# Side-chain replacements in a minibinder for a putative response regulator

The target is a putative two-component response regulator protein from Hyphomicrobiales, possibly a single domain of it: MRLKCSVVVGRCLYGGKRDQMQVINLAFFDDHPVLLEGMVGLFSDMDDYNVVAKGCCAAEVVEISLDSGAQAVILDLDMPGDVFEAIRCFRKQKPEVKILIFTASDDIEQAVKALEVGASGYVLKGSRLEDLVLALRSVMKGETYITQQMAARVIMALRNASMQERSDKHSPLSVREQQVVKLLLQGKTNREIAQTLTISEKTVKHYMTVLMQKLHVRNRVEVVLAAQRNMALEHQHFLS

The starting design is a 75-residue minibinder: SGLSPDEQLALLKRLRLEGLPEFEQQVFDAFDALYEARDDDVSDEEFEEEKAQAAHRLVNPFLTDAVRRHRRLIA

Predicted complex (target, then binder):
Amino acid sequence: MRLKCSVVVGRCLYGGKRDQMQVINLAFFDDHPVLLEGMVGLFSDMDDYNVVAKGCCAAEVVEISLDSGAQAVILDLDMPGDVFEAIRCFRKQKPEVKILIFTASDDIEQAVKALEVGASGYVLKGSRLEDLVLALRSVMKGETYITQQMAARVIMALRNASMQERSDKHSPLSVREQQVVKLLLQGKTNREIAQTLTISEKTVKHYMTVLMQKLHVRNRVEVVLAAQRNMALEHQHFLS
Amino acid sequence: SGLSPDEQLALLKRLRLEGLPEFEQQVFDAFDALYEARDDDVSDEEFEEEKAQAAHRLVNPFLTDAVRRHRRLIA
């Protein structure tokens, strides 16, 4: 089954630019009928696309798309059936076809799993049409694309991973803990720290205990030595 | 999300991420460049959006390399 985008014939007036006339055959899968028909209609009105298949469940992704001539498959994760297995199966049979997720789920676990099993991109529902088109263009070039909102979640997770690699078993210090460490590095006593921060010496001793736990050390001298290693962690807080 | 930092790390390692320190430095350099070029008229909201866009442009190439490595290993 194939659909042709005939509505956009009059828009390619200046044929010296051949790359805008590379028509991409698309298949769409979503179990929300109004959204599915809306998206099919929108892409059918564009010169650059030809919608060749549509469906509403995981089984149909494999059954319909393999023989459709689709070059990209856009699919939702929240359809009946095992969508991740459908992606894995389809990628195994047609590895050249690009799979782009278009879903309401902003869960990084689902995004990573989708990429792991063979998806080339992950676009959130609620994104502008322009963002979905950009994602399609990117994946057709062989790139991996996630939307800006998902990228922010990935950056936060990578920051946490980088901190684990550099400071095995260490936790990021709170603002107050950083203030205590800074004064420790200046050679201040607990009394001087307490005076500077306007807290009791008892509270400073509490922070010392927390620092020893977080830095995995047993005494004040070791806190100072470990704190110098943790100065690189301050440069990473801007990513959060 | 209900994932702990350790669980998030485990998920990302399934894609065999390499070059994390270099990627982080690229993000820092991009933000420094944006701070240096910031016009007085740019609101805080607009500037946060500019930073988000700059980071976004770095994430997708990073993931592209990671996914390509992952796919070669499981092929």

All structures and binding effects described here come from computation, not measurement.

At the start, the binder's first helix lies against target V112, L115, E116, A157 and L158. Its second helix runs along target residues 142 to 148 and reaches the loop at G118 and A119. Each variant is made from, and compared with, the working design, meaning the best one so far.

## R to I at position 71

Could R to I at position 71 weaken the interaction with the target?

Prediction: Yes, it likely weakens it. Binder R71, in the second helix, hydrogen bonds to the backbone of target G118 and A119, despite the like charge of target R91 nearby. Isoleucine's short, nonpolar side chain cannot form such bonds, which may be why the variant finds no reliable placement. R71 stays.

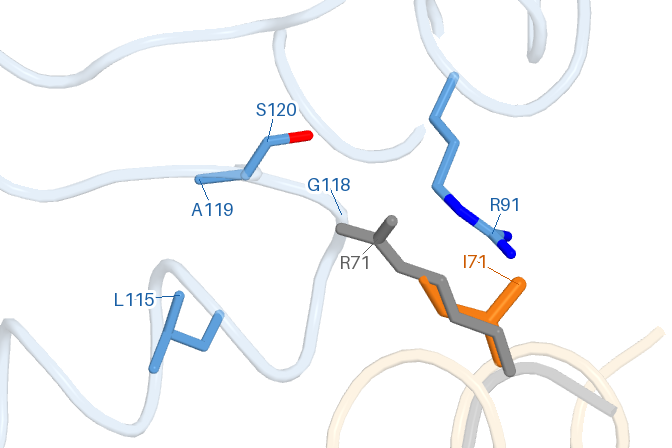
R to I at position 71, overlaid on the earlier pose near target R91, G118 and A119, with the old side chain gray, the new one orange and target residues blue. Throughout, dashed lines are the polar contacts of just the one model drawn; the text goes by what most predictions agree on, which may be fewer bonds.

## F to A at position 28

How does F to A at position 28 look for binding?

Prediction: Promising, as binding improves. Neither side chain at this first-helix position makes lasting contact with the target. Elsewhere, binder E36 gains a hydrogen bond to target Y207, and binder R38 and D40 meet target S200, while binder E24 loses its salt bridge to target R166. Removing the ring may let the binder settle differently. A28 joins the working design.

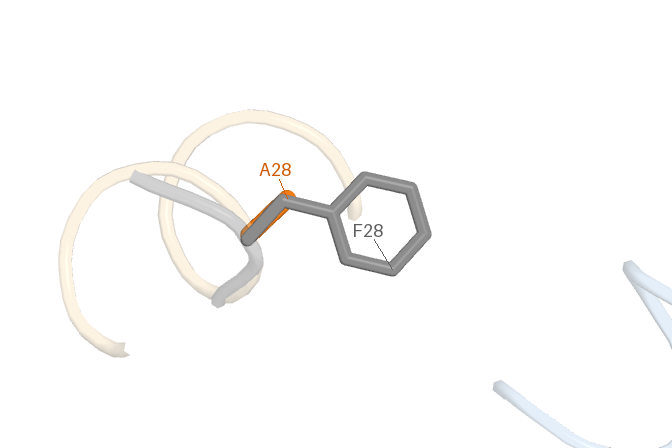
F to A at position 28, with no target residue close enough to draw.

## Q to E at position 8 and L to F at position 12

What happens to binding with Q to E at position 8 and L to F at position 12?

Prediction: It improves. The pose shifts, and first-helix position 12 trades target V154 and L158 for V112, L115 and E116, a largely nonpolar patch that plausibly suits a broad ring. Binder K13 gains a salt bridge to target E109. Position 8 leaves target A157 and sits near the like charge of E116. This variant cannot separate the two replacements, and both are kept.

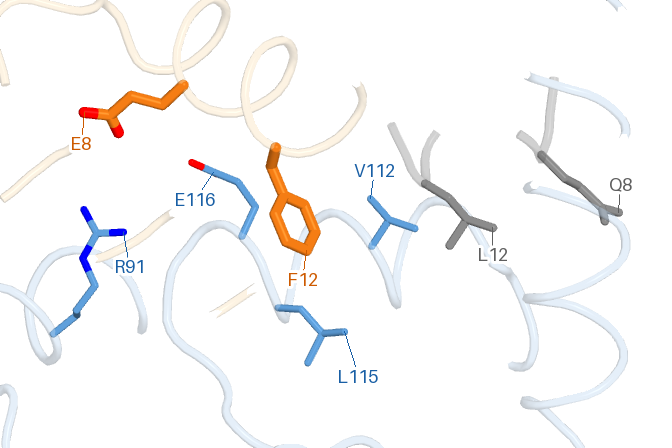
Q to E at position 8 and L to F at position 12, with target V112, L115 and E116.

## K to A at position 13 and V to W at position 59

Is this binder improved by K to A at position 13 and V to W at position 59?

Prediction: It appears not; binding worsens greatly. Alanine gives up binder K13's salt bridge to target E109 and its contact with V112. In the second helix, tryptophan keeps valine's contacts with target A151, V154 and I155, but exchanges I146 for L158, and the pose shifts. Lost charge pairing, excess bulk or both could be responsible. Neither replacement is kept.

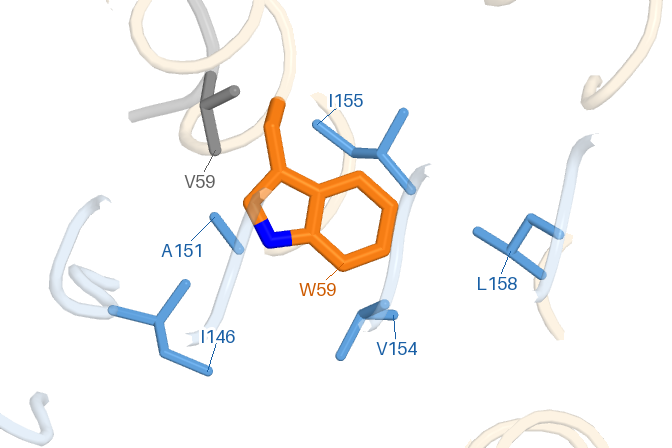
V to W at position 59, with target I146, A151, V154, I155 and L158.

## R to K at position 16 and A to V at position 52

Does the variant with R to K at position 16 and A to V at position 52 retain less affinity than the working design?

Prediction: Yes, it retains less. In the binder's first helix, R16 touches target V112 and L158, whereas lysine touches only L158. Second-helix position 52 still meets target Q148, but binder E49 loses its hydrogen bond to that residue. The cost cannot be assigned to either replacement, and both are dropped.

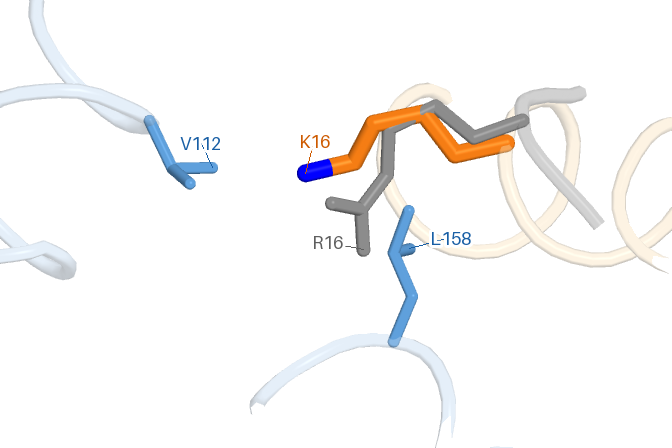
R to K at position 16, with target V112 and L158.

## Y to M at position 35 and E to R at position 36

Could Y to M at position 35 and E to R at position 36 weaken the interaction?

Prediction: Yes, they likely weaken it severely. Late in the first helix, binder Y35 rests against target K202, T203 and H206, and binder E36 hydrogen bonds to target S200 and T203. Neither new residue holds a contact, and the pose shifts. Arginine may be a poor substitute for a hydrogen-bond acceptor, though the ring is lost at the same time. The working design stands.

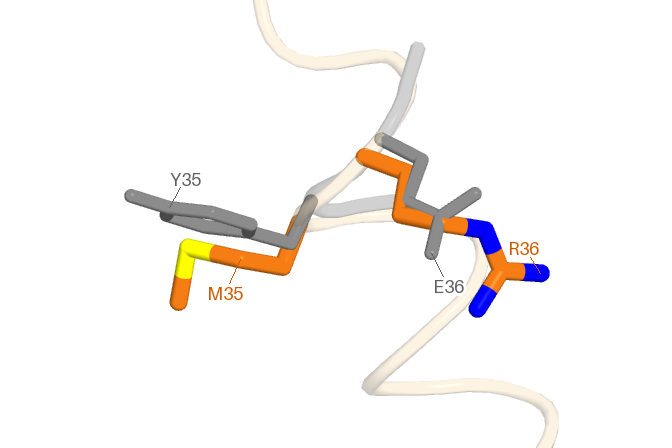
Y to M at position 35 and E to R at position 36, with no target residue close enough to draw.

## R to K at positions 16 and 71

How does R to K at both positions 16 and 71 look for binding?

Prediction: Very poor; binding deteriorates sharply. Binder K16 again touches only target L158. Binder K71 loses arginine's hydrogen bonds to the backbone of target G118 and A119 and is left near positive R91. Charge alone seems not to replace arginine's branched set of hydrogen-bond donors, although position 16 may share the cost. Both arginines stay.

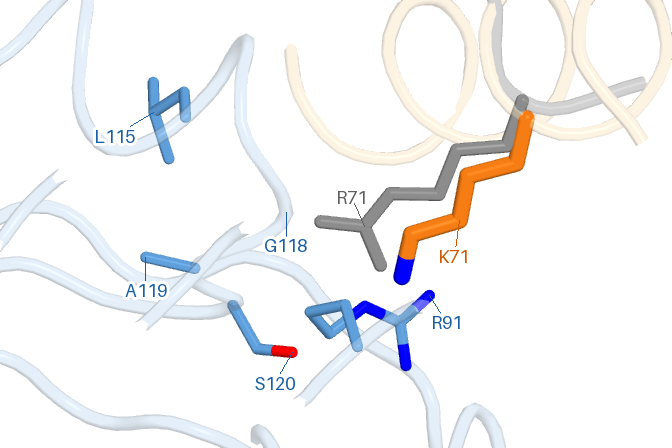
R to K at position 71, with target R91, G118 and A119.

## E to M at position 24

What happens to binding with E to M at position 24?

Prediction: Very little; it is roughly unchanged. Binder E24, in the first helix, forms a salt bridge with target R159 and touches V175. Methionine instead lies against target L158 and R159 in a shifted pose, so nonpolar contact may offset the lost charge pair. E24 stays.

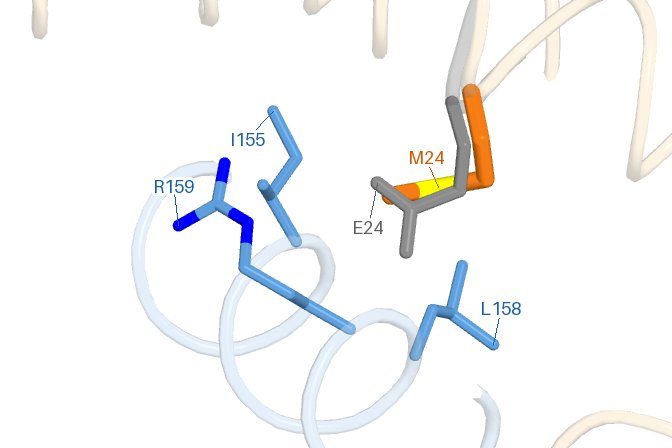
E to M at position 24, with target I155, L158 and R159.

## E to K at position 8 and K to Q at position 13

Is this binder improved by E to K at position 8 and K to Q at position 13?

Prediction: It appears not; binding becomes much worse. Lysine at position 8 might seem a good partner for target E116, but glutamine cannot keep binder K13's salt bridge to target E109. With no trustworthy pose for the variant, the cause remains uncertain. Both replacements are discarded.

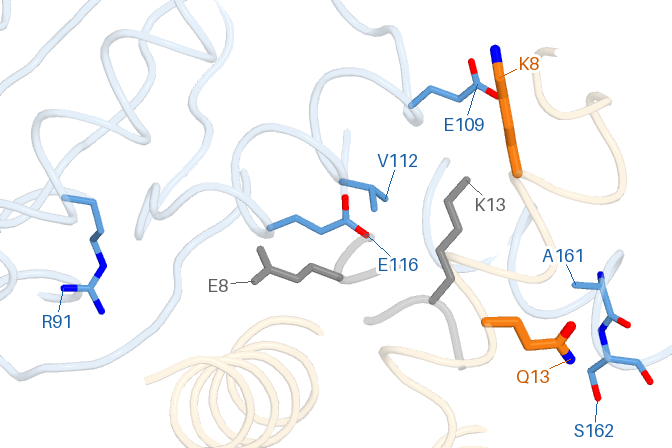
E to K at position 8 and K to Q at position 13, with target E109, V112 and E116.

## R to Y at position 71

Does the variant with R to Y at position 71 retain less affinity than the working design?

Prediction: Yes, far less. Tyrosine touches target R91 and G118 and hydrogen bonds to the backbone of L115 and G118, but misses arginine's bond to A119. Binder F12 also loses target L115, and binder K13 its salt bridge to target E109. This loop seems to favor arginine's particular reach and geometry, so R71 stays.

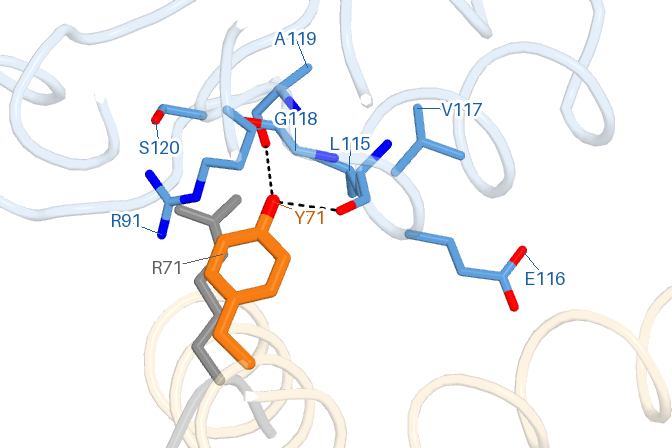
R to Y at position 71, with target R91, L115, G118 and A119.

## L to M at position 9 and P to A at position 21

Could L to M at position 9 and P to A at position 21 weaken the interaction?

Prediction: Yes, they likely do. In the first helix, methionine touches target E116 as leucine does, and position 21 has no lasting contact either way. However, binder K13 loses target E109 and V112, and binder R16 loses V112, suggesting an indirect disturbance from either replacement. Neither is kept.

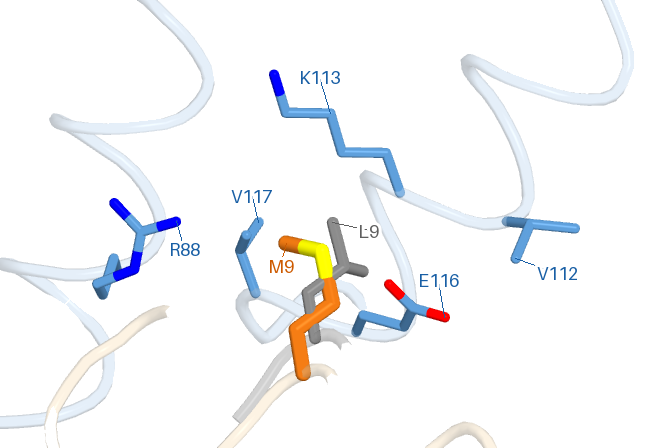
L to M at position 9, with target V112, K113 and E116.

## R to L at position 16

How does R to L at position 16 look for binding?

Prediction: Promising, with better binding. Leucine keeps target L158 and lets go of V112, just as lysine does, so that lost contact alone cannot explain the outcomes here. An uncharged side chain may better suit nonpolar L158. Binder L9, L17 and L20 also gain contacts with target K113, L158 and R159, respectively, although binder R71 loses its bond to target A119. L16 is carried forward.

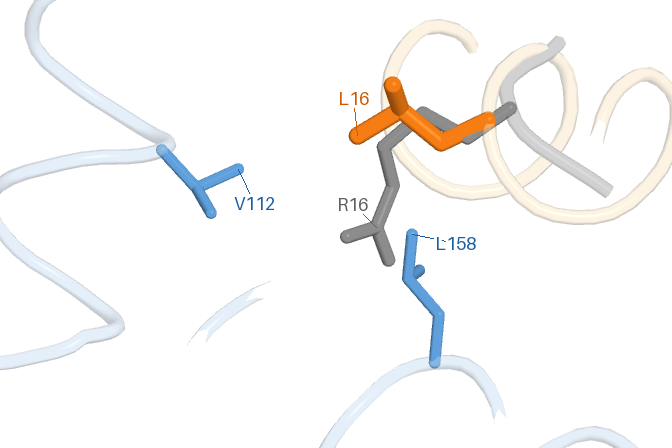
R to L at position 16, with target V112 and L158.

## L to S at position 20

What happens to binding with L to S at position 20?

Prediction: It improves. In the first helix, leucine touches target L158 and R159, and serine only L158. Binder L16 and L17 leave that leucine while binder F23 reaches it, and binder D32 gains a hydrogen bond to target H206. The smaller side chain may allow the helix to seat better. S20 enters the working design.

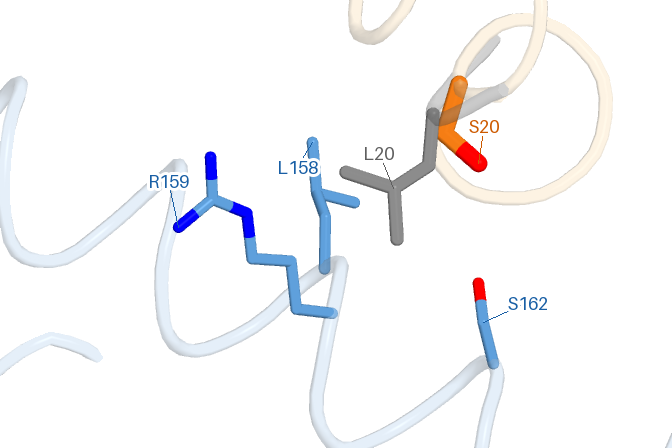
L to S at position 20, with target L158, R159 and S162.

## A to M at position 52

Is this binder improved by A to M at position 52?

Prediction: It appears not; binding barely changes. Both side chains touch target Q148, and methionine's extra length finds no new partner. A52 stays.

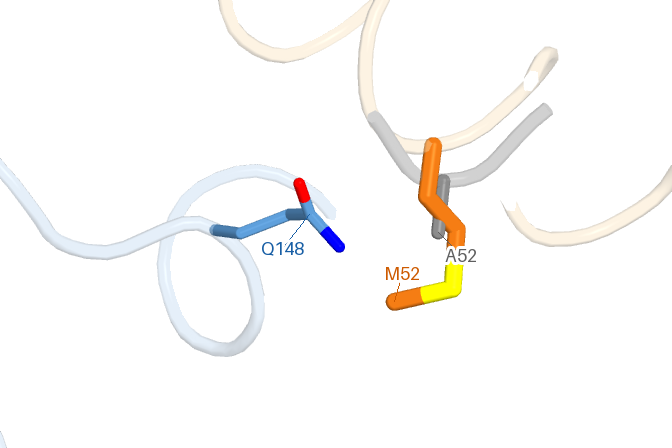
A to M at position 52, with target Q148.

## R to Q at position 14

Does the variant with R to Q at position 14 retain less affinity than the working design?

Prediction: No, it retains about the same. Binder R14, in the first helix, forms a salt bridge with target E165, while glutamine holds no contact. The bridge seems to contribute little, perhaps because water competes for both charges. R14 stays.

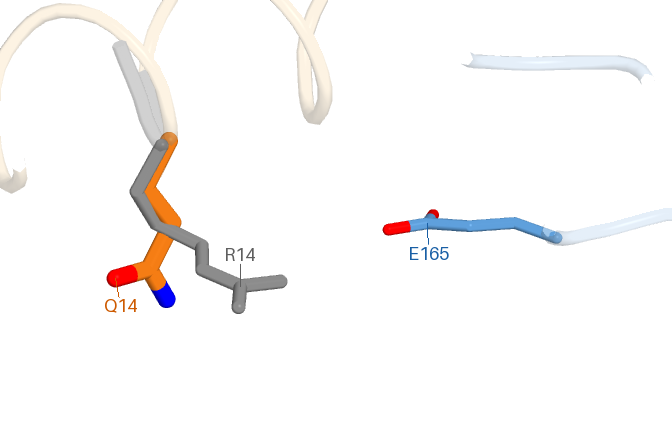
R to Q at position 14, with target E165.

## E to Q at position 8

Could E to Q at position 8 weaken the interaction?

Prediction: Unlikely; it should stay similar. Glutamine removes the like charge near target E116 and only grazes that residue. Since this restores the starting residue at no evident cost, binder F12 probably accounts for their earlier joint gain. E8 stays.

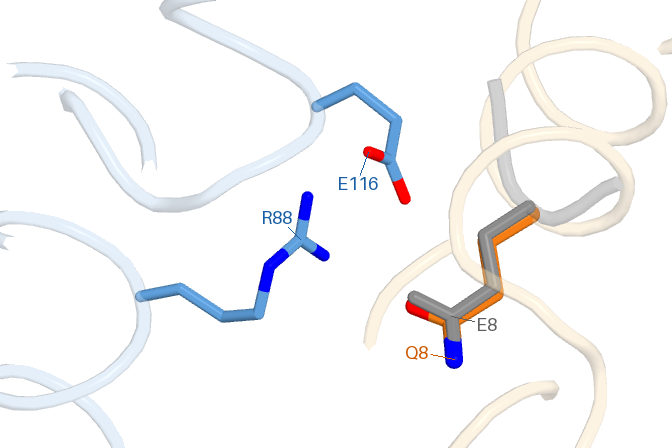
E to Q at position 8, with target R88 and E116.

## R to K at position 14

How does R to K at position 14 look for binding?

Prediction: Unremarkable, with binding about the same. Lysine keeps the charge but loses the salt bridge to target E165, again suggesting that the bridge is dispensable. The working design is unchanged.

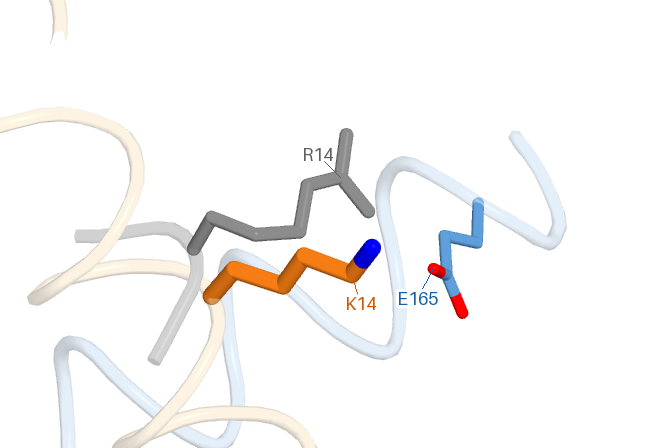
R to K at position 14, with target E165.

## Y to N at position 35

What happens to binding with Y to N at position 35?

Prediction: It stays roughly level. Binder Y35 touches target H206 and makes a backbone hydrogen bond with T203, whereas asparagine holds no contact. Binder D32 also loses its bond to target H206, while binder E24 gains a salt bridge to target R159. The ring seems optional, hinting that position 36 drove the earlier paired loss, though that involved a different design and replacement. Y35 stays.

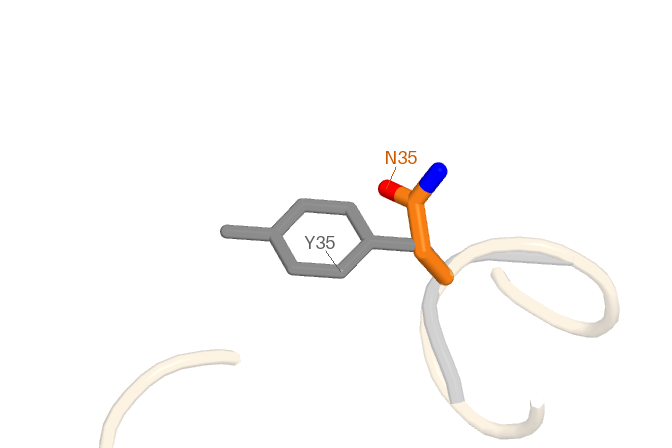
Y to N at position 35, with no target residue close enough to draw.

## The resulting design

The overall best carries Q to E at position 8, L to F at 12, R to L at 16, L to S at 20 and F to A at 28. It is predicted to bind far better than the starting design, with a confidently modelled interface.

Its sequence is: SGLSPDEELALFKRLLLEGSPEFEQQVADAFDALYEARDDDVSDEEFEEEKAQAAHRLVNPFLTDAVRRHRRLIA

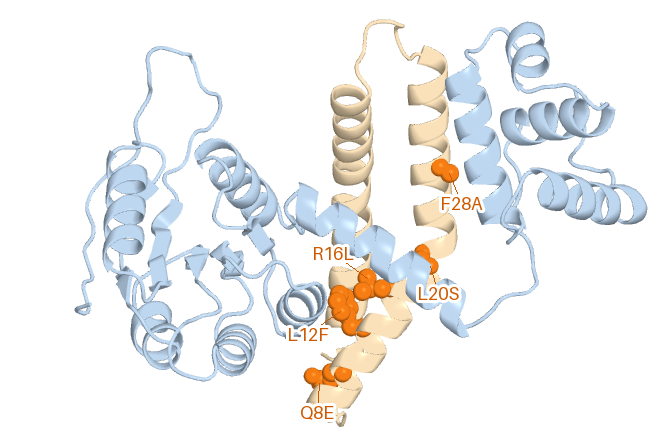
The final complex, with the target pale blue, the binder pale orange and side chains that differ from the start as orange spheres.

## What this target wants from a binder

Along the first helix, the predictions favor an aromatic ring at binder position 12 against target V112, L115 and E116, leucine at 16, and small residues at 20 and 28. They also lean toward keeping K13 for target E109 and E36 for target R176 and Y207, though these binder residues are replaced only in pairs.

Along the second helix, they favor arginine at 71 beside target G118 and A119. Binder V59 and L63 supply nonpolar contact around target I146, while binder H56, N60, T64 and R68 hydrogen bond to the target backbone between G142 and I146. Of that supporting group, only V59 is varied.

Binder positions 8, 14, 24, 35 and 52 each tolerate at least one replacement with little predicted change. The predictions argue against isoleucine or tyrosine at 71 and, less directly, against lysine at 16 or 71, tryptophan at 59, charge reversal at 36 and removing the charge at 13.